Scientist: The target is a carrier domain-containing protein from Micromonosporaceae: MPRKGYRETTMDILGELAGLLRDVTGEDERWAAAVTPESRLEDDLRLESVEVAALGEALRERYGVDLPAHLAALDLDELVDLTVGDLARLVTA

The starting nanobody, numbered sequentially along its chain, is: QLQLVESGGGLVQAGGSMRLSCAASRNEILDRVGWHRQAPGKQRELVAKIKDGDISDADSVKGRFTISRDNTKNTVYLQMNSLKVEDTAVYYCAAFDALGITLYWGQGTQVTVSS

Predicted starting complex, target first:
């Protein structure tokens, strides 16, 4: 039961996150549809610092998570390799 | 804004040594600094990092590369020894400013290891 519910919730969260990413980047629906759990925010999506800040505000408002605090605790490689899937896990924890 | 400028790259024979430098444009000490590299057709990967004074390197370069920092010059170094052809890549200095939640990258410096 928990694993089936987890996977369905994760798929719903991925869609919501892709929408938020579209909103903060100003990209279109084709771009958002290409977002996957493996998409790296830095190297694949190429988010700029202002876009990460805007994403952090959206995540706080919608899910109550503190993205800046989370990022501040990561090592450099974890920051560089951060994926949309990592964000999905953050917001469902 | 903070700028990172790499230098020291170039051509070197396999088995040789090379030191890369990364100078920061401001007198700023960052908690997290490190070196990444990207070879043609591959994803960018960590090489070595410093976090709160703790030094570590990636398994791919284990024991051959040493990161260090000179705070009086706002400069981070990568000493590369026992170089292999597989180490050929563009090397990037990176730093994270936790206060501003900003990840900074240098422009990259090419390292080419010939056999």
């Amino acid at each position: 039961m928990p694993r089936k519910g987890y996977r369905e919730t994760t798929m719903d969260i991925l869609g919501e996150l892709a929408g938020l990413l579209r909103d903060v980047t100003g990209e279109d629906e084709r771009w958002a549809a290409a977002v996957t759990p493996e998409s790296r925010l830095e190297d694949d999506l190429r988010l700029e610092s202002v876009e990460v800040a805007a994403l952090g505000e959206a995540l706080r408002e919608r899910y109550g998570v503190d993205l800046p605090a989370h990022l501040a605790a990561l090592d450099l490689d974890e920051l560089v390799d951060l994926t949309v899937g990592d964000l999905a896990r953050l917001v469902t924890a | 804004q903070l700028q990172l400028v790499e230098s020291g790259g170039g051509l070197v024979q396999a088995g040789g040594s090379m030191r890369l430098s990364c100078a920061a444009s401001r007198n700023e000490i960052l908690d997290r600094v490190g070196w990444h590299r990207q070879a043609p057709g591959k994803q960018r990967e960590l090489v070595a990092k410093i976090k709160d004074g703790d030094i570590s390197d990636a398994d791919s370069v284990k024991g051959r590369f040493t990161i260090s920092r000179d705070n009086t010059k706002n400069t981070v170094y990568l000493q590369m020894n026992s170089l292999k052809v597989e180490d050929t890549a563009v090397y990037y200095c990176a730093a994270f400013d936790a206060l501003g939640i900003t990840l900074y990258w240098g422009q990259g410096t090419q390292v080419t290891v010939s056999s």

Colleague: Every structure and outcome here reflects a computed prediction of the interface, and none is a laboratory measurement.

Scientist: The first round makes p.Ile101Leu + p.Leu103Ile in the binder's CDR3. Ile101 rests on target Pro68, and Leu103 on target Glu42 and Val80. What happens?

Colleague: Predicted affinity increases, and this becomes the working design. Both positions keep their partners, while Leu101 adds target Val52 and Ile103 adds target Leu79. The binder's Gly100 backbone gains a hydrogen bond to target Ser49, though its Ala94 eases off target Leu76. Moving the branch points probably fits these equally sized side chains better to the hydrophobic surface.

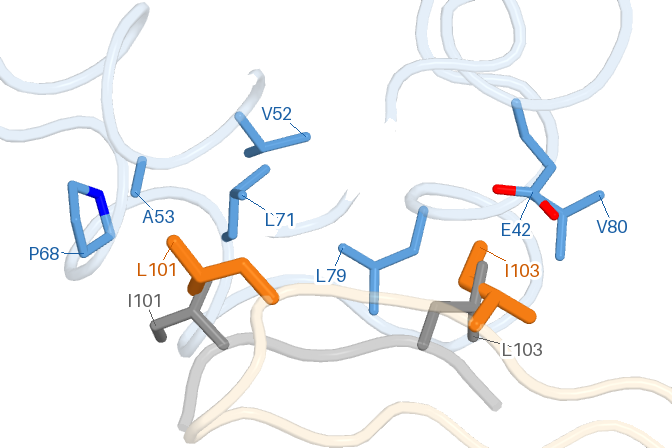
Binder p.Ile101Leu + p.Leu103Ile, with old side chains gray, new ones orange, and target residues including Val52, Pro68 and Leu79 blue. Dashes in these pictures mark polar contacts in a single prediction; the text follows the consensus of the predictions, so the two can differ.

Scientist: What about p.Leu99Asp + p.Gly100Thr? Binder Leu99 has no stable partner, and Gly100 makes that backbone bond.

Colleague: The pair ranks better and is kept. Asp99 has no stable partner either, Thr100 preserves the bond, and binder Thr102 now lies against target Ser49. Threonine may stiffen the loop, or aspartate may suit an exposed position, but their effects cannot be separated.

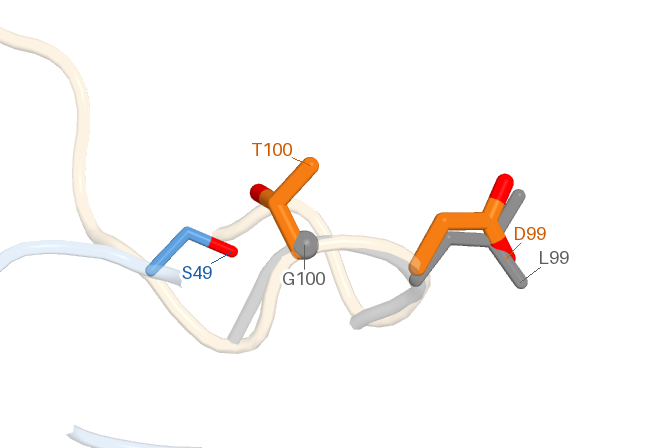
Binder p.Leu99Asp + p.Gly100Thr beside target Ser49.

Scientist: Next is p.Gly34Lys + p.Leu101Tyr. Gly34 in CDR1 grazes target Leu76, while Leu101 contacts target Val52, Pro68 and Leu71. How does it fare?

Colleague: It ranks far worse, so the working design stands. The variant cannot be placed reliably on the target, leaving no contacts to interpret. A long, charged lysine near Leu76 could be the problem, as could a bulky tyrosine where leucine fits.

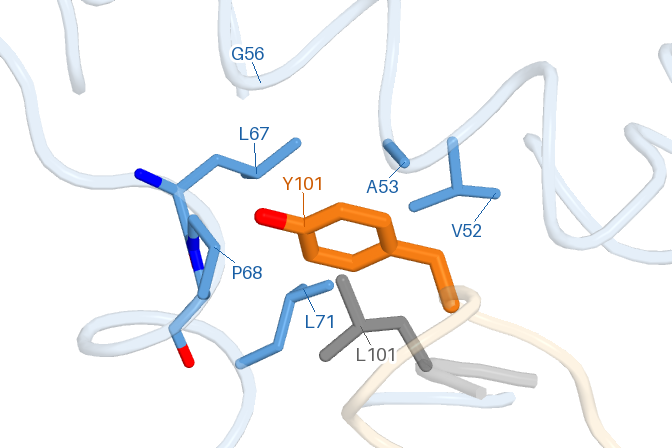
Binder p.Leu101Tyr, overlaid on the earlier design's pose near target Val52, Pro68 and Leu71.

Scientist: And p.Arg32Tyr + p.Leu101Ile? Arg32 in CDR1 hydrogen-bonds to the target backbone at Ala72 and Leu74 and touches Asp75. Leu101 has the same three partners.

Colleague: Predicted affinity decreases sharply, and neither is kept. Tyr32 only brushes target Leu76. Ile101 meets target Leu71 and Ala72, leaving Val52 and Pro68, and binder Thr100 loses its bond to target Ser49. That suggests CDR3 has shifted, though either substitution could be responsible.

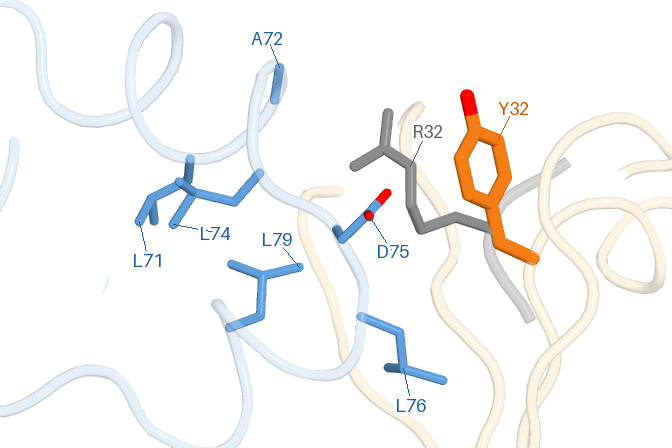
Binder p.Arg32Tyr with target Ala72, Leu74, Asp75 and Leu76.

Scientist: Phe96 in CDR3 sits against target Leu79. What does p.Phe96Tyr do?

Colleague: The ranking hardly moves, and phenylalanine stays. Tyr96 still meets Leu79, so the ring seems to do the same job with or without a hydroxyl. Nearby, binder Arg32 gains contacts with target Leu71 and Ala72, while binder Lys51 trades its bond to target Ala73 and salt bridge with Asp75 for contact with Leu74.

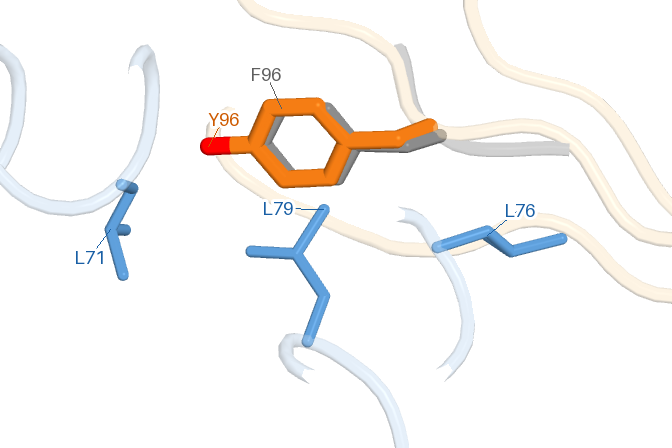
Binder p.Phe96Tyr among target Leu71, Leu76 and Leu79.

Scientist: Now p.Lys51Ser + p.Ala94Thr. Lys51 in CDR2 has that bond to the target's Ala73 backbone and the Asp75 salt bridge. Ala94 in CDR3 just reaches target Leu76.

Colleague: Predicted affinity is about level, and the pair is left behind. Ser51 hydrogen-bonds to Asp75 and Thr94 presses against Leu76, while binder Thr100 loses its backbone bond. Gains may offset losses, or the salt bridge may simply matter little.

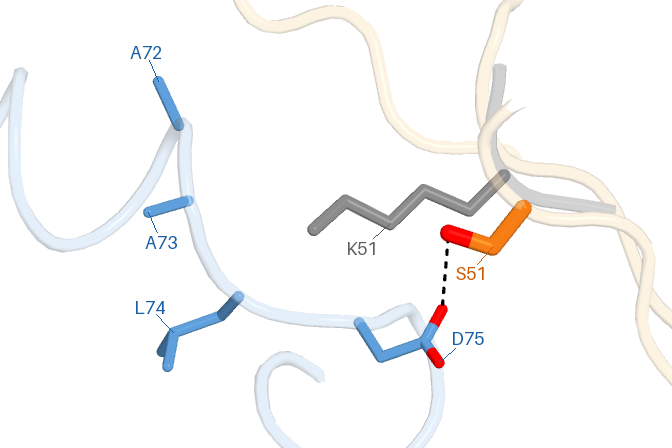
Binder p.Lys51Ser facing target Ala72, Ala73, Leu74 and Asp75.

Scientist: How about p.Thr102Leu, at the CDR3 position that touches target Ser49?

Colleague: This ranks better and joins the working design. Leu102 contacts target Glu48 as well as Ser49. Its longer side chain plausibly covers more surface, since even polar residues offer carbon atoms to pack against. Here the gain belongs to a single substitution.

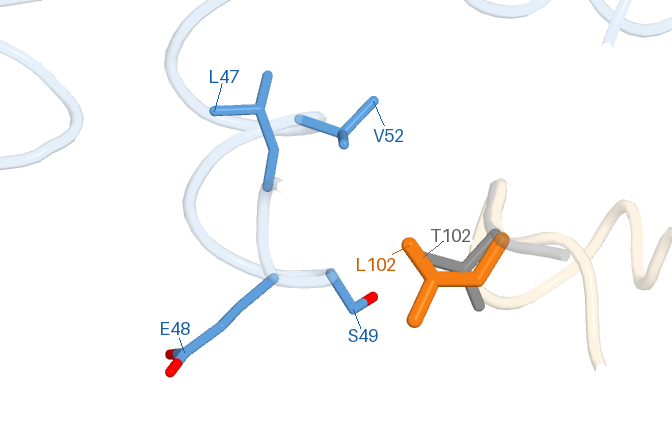
Binder p.Thr102Leu near target Glu48 and Ser49.

Scientist: Then comes p.Arg32Pro + p.Lys51Arg. Binder Arg32 bonds to the target's Ala72 and Leu74 backbone and touches Asp75 and Leu76. Lys51 engages target Ala73 and Asp75.

Colleague: It ranks about the same, so nothing is adopted. Pro32 only skims target Leu74, Leu76 and Leu79. Arg51 keeps the Asp75 salt bridge and bonds to the target backbone at Ala72, Ala73 and Leu74. It appears to take over the hydrogen bonding that proline cannot supply.

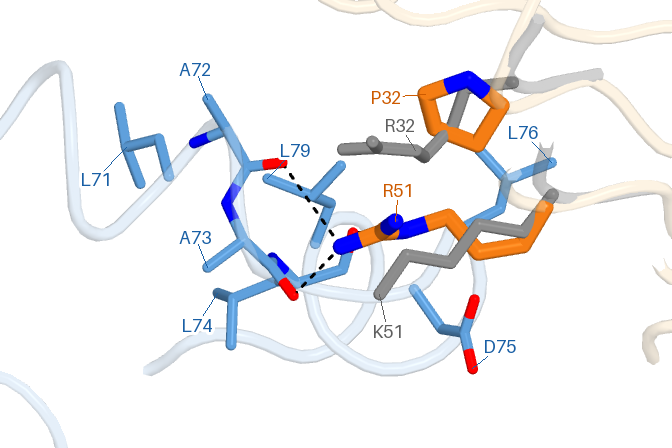
Binder p.Arg32Pro + p.Lys51Arg along target Leu71 through Leu76.

Scientist: What follows from p.Ala94Ile + p.Phe96Ile? Binder Ala94 lightly touches target Leu76, and Phe96 lies against target Leu71 and Leu79.

Colleague: A large decrease in predicted affinity, and both are dropped. No dependable arrangement of the complex emerges. Isoleucine might crowd position 94 or fail to replace the flat ring at 96, so hydrophobicity alone seems insufficient.

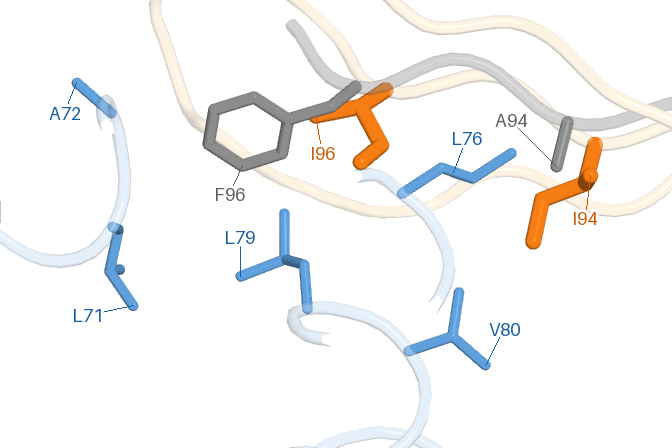
Binder p.Ala94Ile + p.Phe96Ile with target Leu71, Leu76 and Leu79.

Scientist: Consider p.Gly34Phe + p.Lys49Tyr. Binder Gly34 is just within reach of target Leu76, and Lys49 in CDR2 forms salt bridges with target Asp75 and Asp77.

Colleague: That round ranks far worse and is discarded. Its placement is too uncertain to read. Both variants that enlarge Gly34 fare badly, hinting at limited room beside Leu76, but each carries a second substitution.

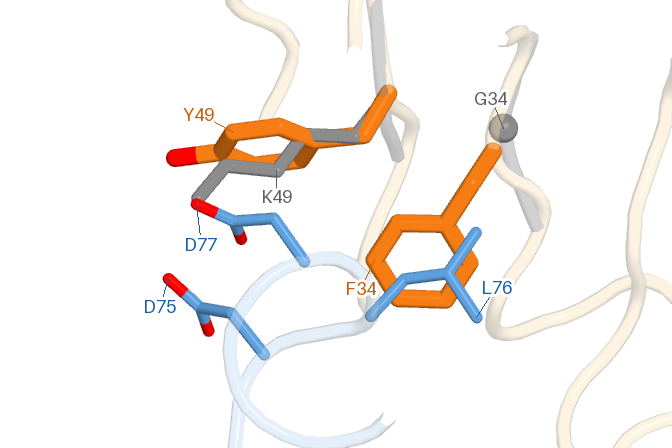
Binder p.Gly34Phe + p.Lys49Tyr, overlaid on the earlier design's pose by target Asp75, Leu76 and Asp77.

Scientist: What of p.Ile29Pro + p.Arg32Pro in CDR1? Ile29 has no lasting target contact. Arg32 still bonds to target Ala72 and Leu74 and touches Asp75 and Leu76.

Colleague: Predicted affinity increases, and both prolines go forward. Pro29 makes no steady contact, while Pro32 nestles against target Asp75, Leu76 and Leu79. Binder Lys51 takes up the backbone bonds to Ala72 and Leu74, giving up its Ala73 bond and Asp75 salt bridge, and binder Ala94 meets Leu76. The prolines may hold the loop in a suitable shape. Pro32 brings no gain when paired with Arg51, however, so it cannot take sole credit.

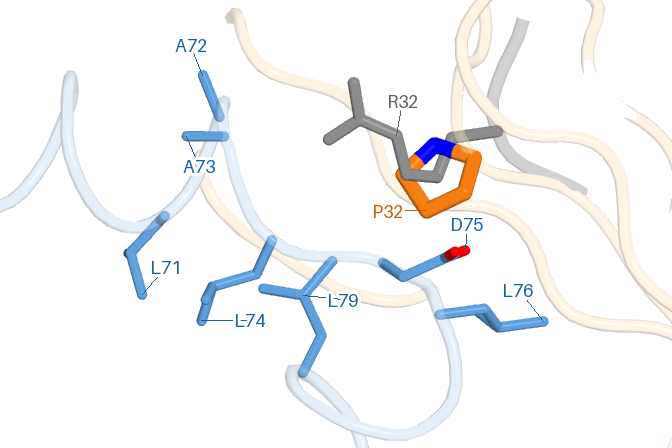
Binder p.Arg32Pro beside target Asp75, Leu76 and Leu79.

Scientist: And p.Lys49Trp? The binder's lysine touches target Leu76 and pairs with Asp75 and Asp77.

Colleague: There is little change in rank, and lysine remains. Trp49 hydrogen-bonds to Asp75, and target Leu76 gains contact with binder Leu46 while losing binder Ala94. The two salt bridges therefore look replaceable, despite the acidic surroundings.

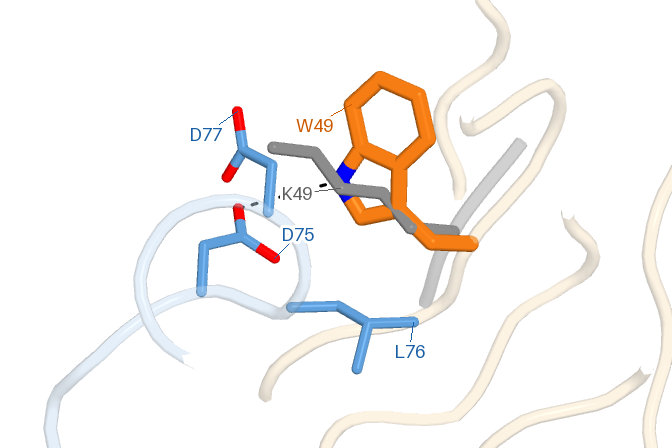
Binder p.Lys49Trp facing target Asp75, Leu76 and Asp77.

Scientist: This round combines p.Phe96Trp + p.Ile103His. Binder Phe96 contacts target Leu71 and Leu79, and Ile103 contacts target Glu42, Leu79 and Val80.

Colleague: Predicted affinity decreases greatly, so the working design is unchanged. Without a trustworthy pose, I can only infer that tryptophan is too large or that polar histidine suits the leucine and valine poorly.

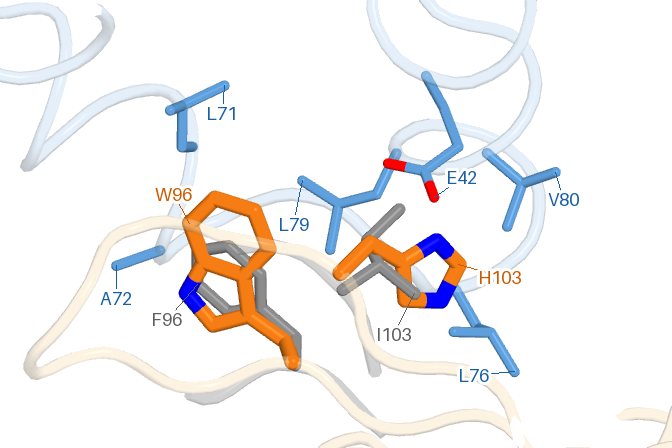
Binder p.Phe96Trp + p.Ile103His, overlaid on the earlier design's pose near target Glu42, Leu71, Leu79 and Val80.

Scientist: What does p.Ile103Trp do alone, starting from those same three contacts?

Colleague: It ranks far worse and is set aside. The new contacts cannot be assigned with confidence, but the loss traces to this one position. A broad indole probably cannot fit where compact isoleucine does.

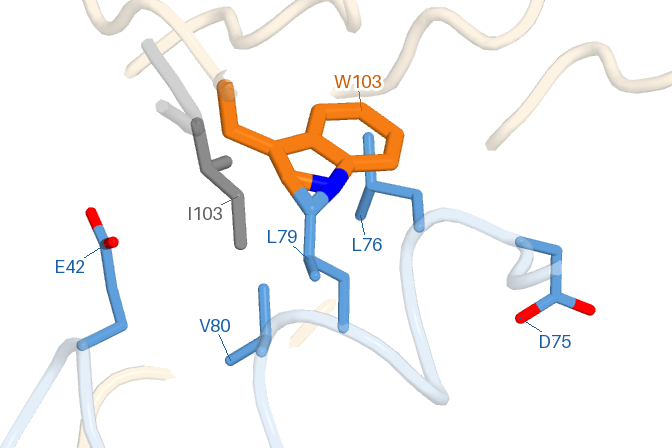
Binder p.Ile103Trp with target Glu42, Leu79 and Val80.

Scientist: How about p.Pro32Leu + p.Ile103Ala? Binder Pro32 rests on target Asp75, Leu76 and Leu79, and Ile103 on target Glu42, Leu79 and Val80.

Colleague: The decrease in predicted affinity is steep, and neither carries forward. Again the binder has no clear placement. Alanine may leave a hydrophobic gap, while leucine may loosen or crowd CDR1.

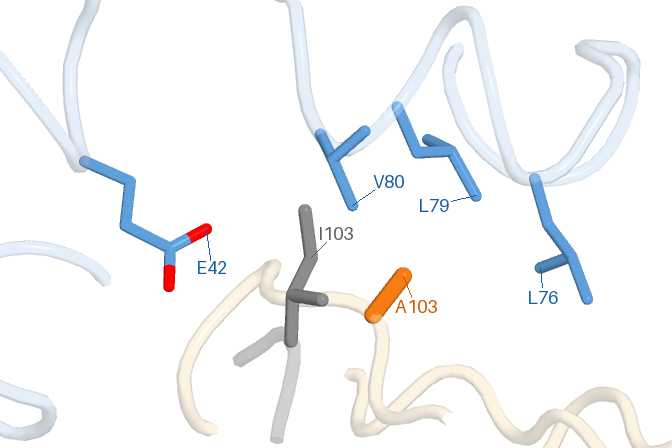
Binder p.Ile103Ala near target Glu42, Leu76, Leu79 and Val80.

Scientist: And p.Lys51Asn + p.Ile103Val? Binder Lys51 bonds to the target's Ala72 and Leu74 backbone and touches Asp75. Ile103 has the same partners as before.

Colleague: The pair ranks worse and is not kept. Asn51 bonds instead to target Asp75 and the Leu76 backbone. Val103 retains target Leu79 and Val80 but swaps Glu42 for Leu76. The binder gains contacts at Leu102 and Trp105 and loses some at Pro32 and Leu46. The shorter side chains may seat it less well, though neither is tested alone.

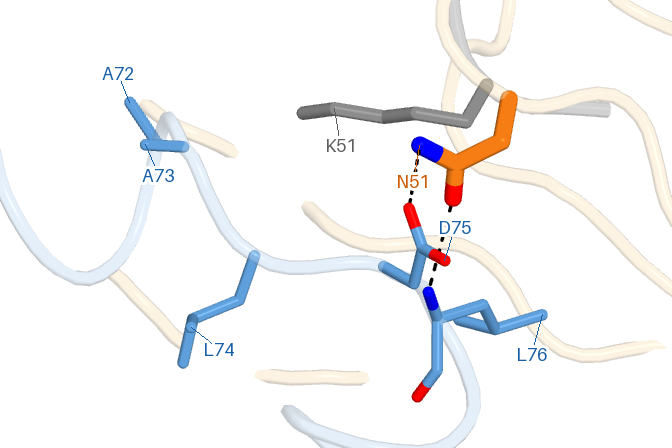
Binder p.Lys51Asn along target Ala72 through Leu76.

Scientist: Which design comes out best overall?

Colleague: The one carrying p.Ile29Pro + p.Arg32Pro + p.Leu99Asp + p.Gly100Thr + p.Ile101Leu + p.Thr102Leu + p.Leu103Ile. It ranks far better than the start, and its interface is confidently predicted.

Its sequence is: QLQLVESGGGLVQAGGSMRLSCAASRNEPLDPVGWHRQAPGKQRELVAKIKDGDISDADSVKGRFTISRDNTKNTVYLQMNSLKVEDTAVYYCAAFDADTLLIYWGQGTQVTVSS

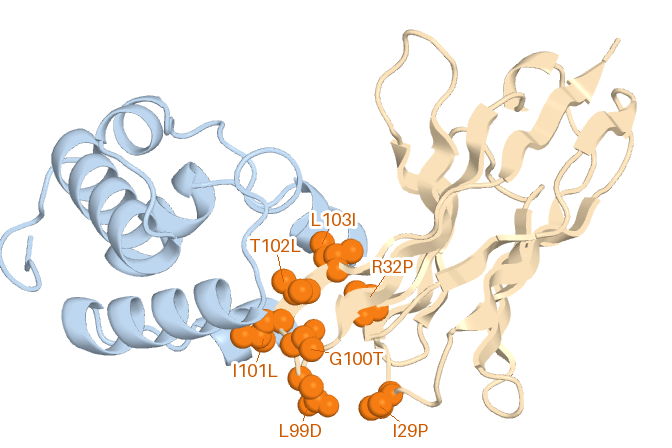
The whole final complex, with the target pale blue, the binder pale orange, and side chains that differ from the start as orange spheres.

Scientist: So what does this target want from a binder?

Colleague: The predictions favor closely fitted hydrophobic side chains in CDR3. Leu101 covers target Val52, Pro68 and Leu71, Leu102 lies by target Ser49, and Ile103 meets target Glu42, Leu79 and Val80. Either phenylalanine or tyrosine serves at binder position 96. In CDR1, they favor prolines at 29 and 32 together.

Around target Ala72 to Asp77, they favor hydrogen-bond donors at binder positions 49 and 51. Lysine suits both, although its salt bridges appear dispensable. The framework also contributes untested contacts: His36 with target Leu76, Arg44 with target Asp43, Leu46 with target Asp77, and Trp105 with target Glu42 and Val80.

The clearest thing to avoid in the binder is tryptophan at 103. On the weaker evidence of paired substitutions, the predictions also disfavor smaller or polar residues there, bulk at 34, tyrosine or leucine at 32, tyrosine at 101, and isoleucine or tryptophan at 96.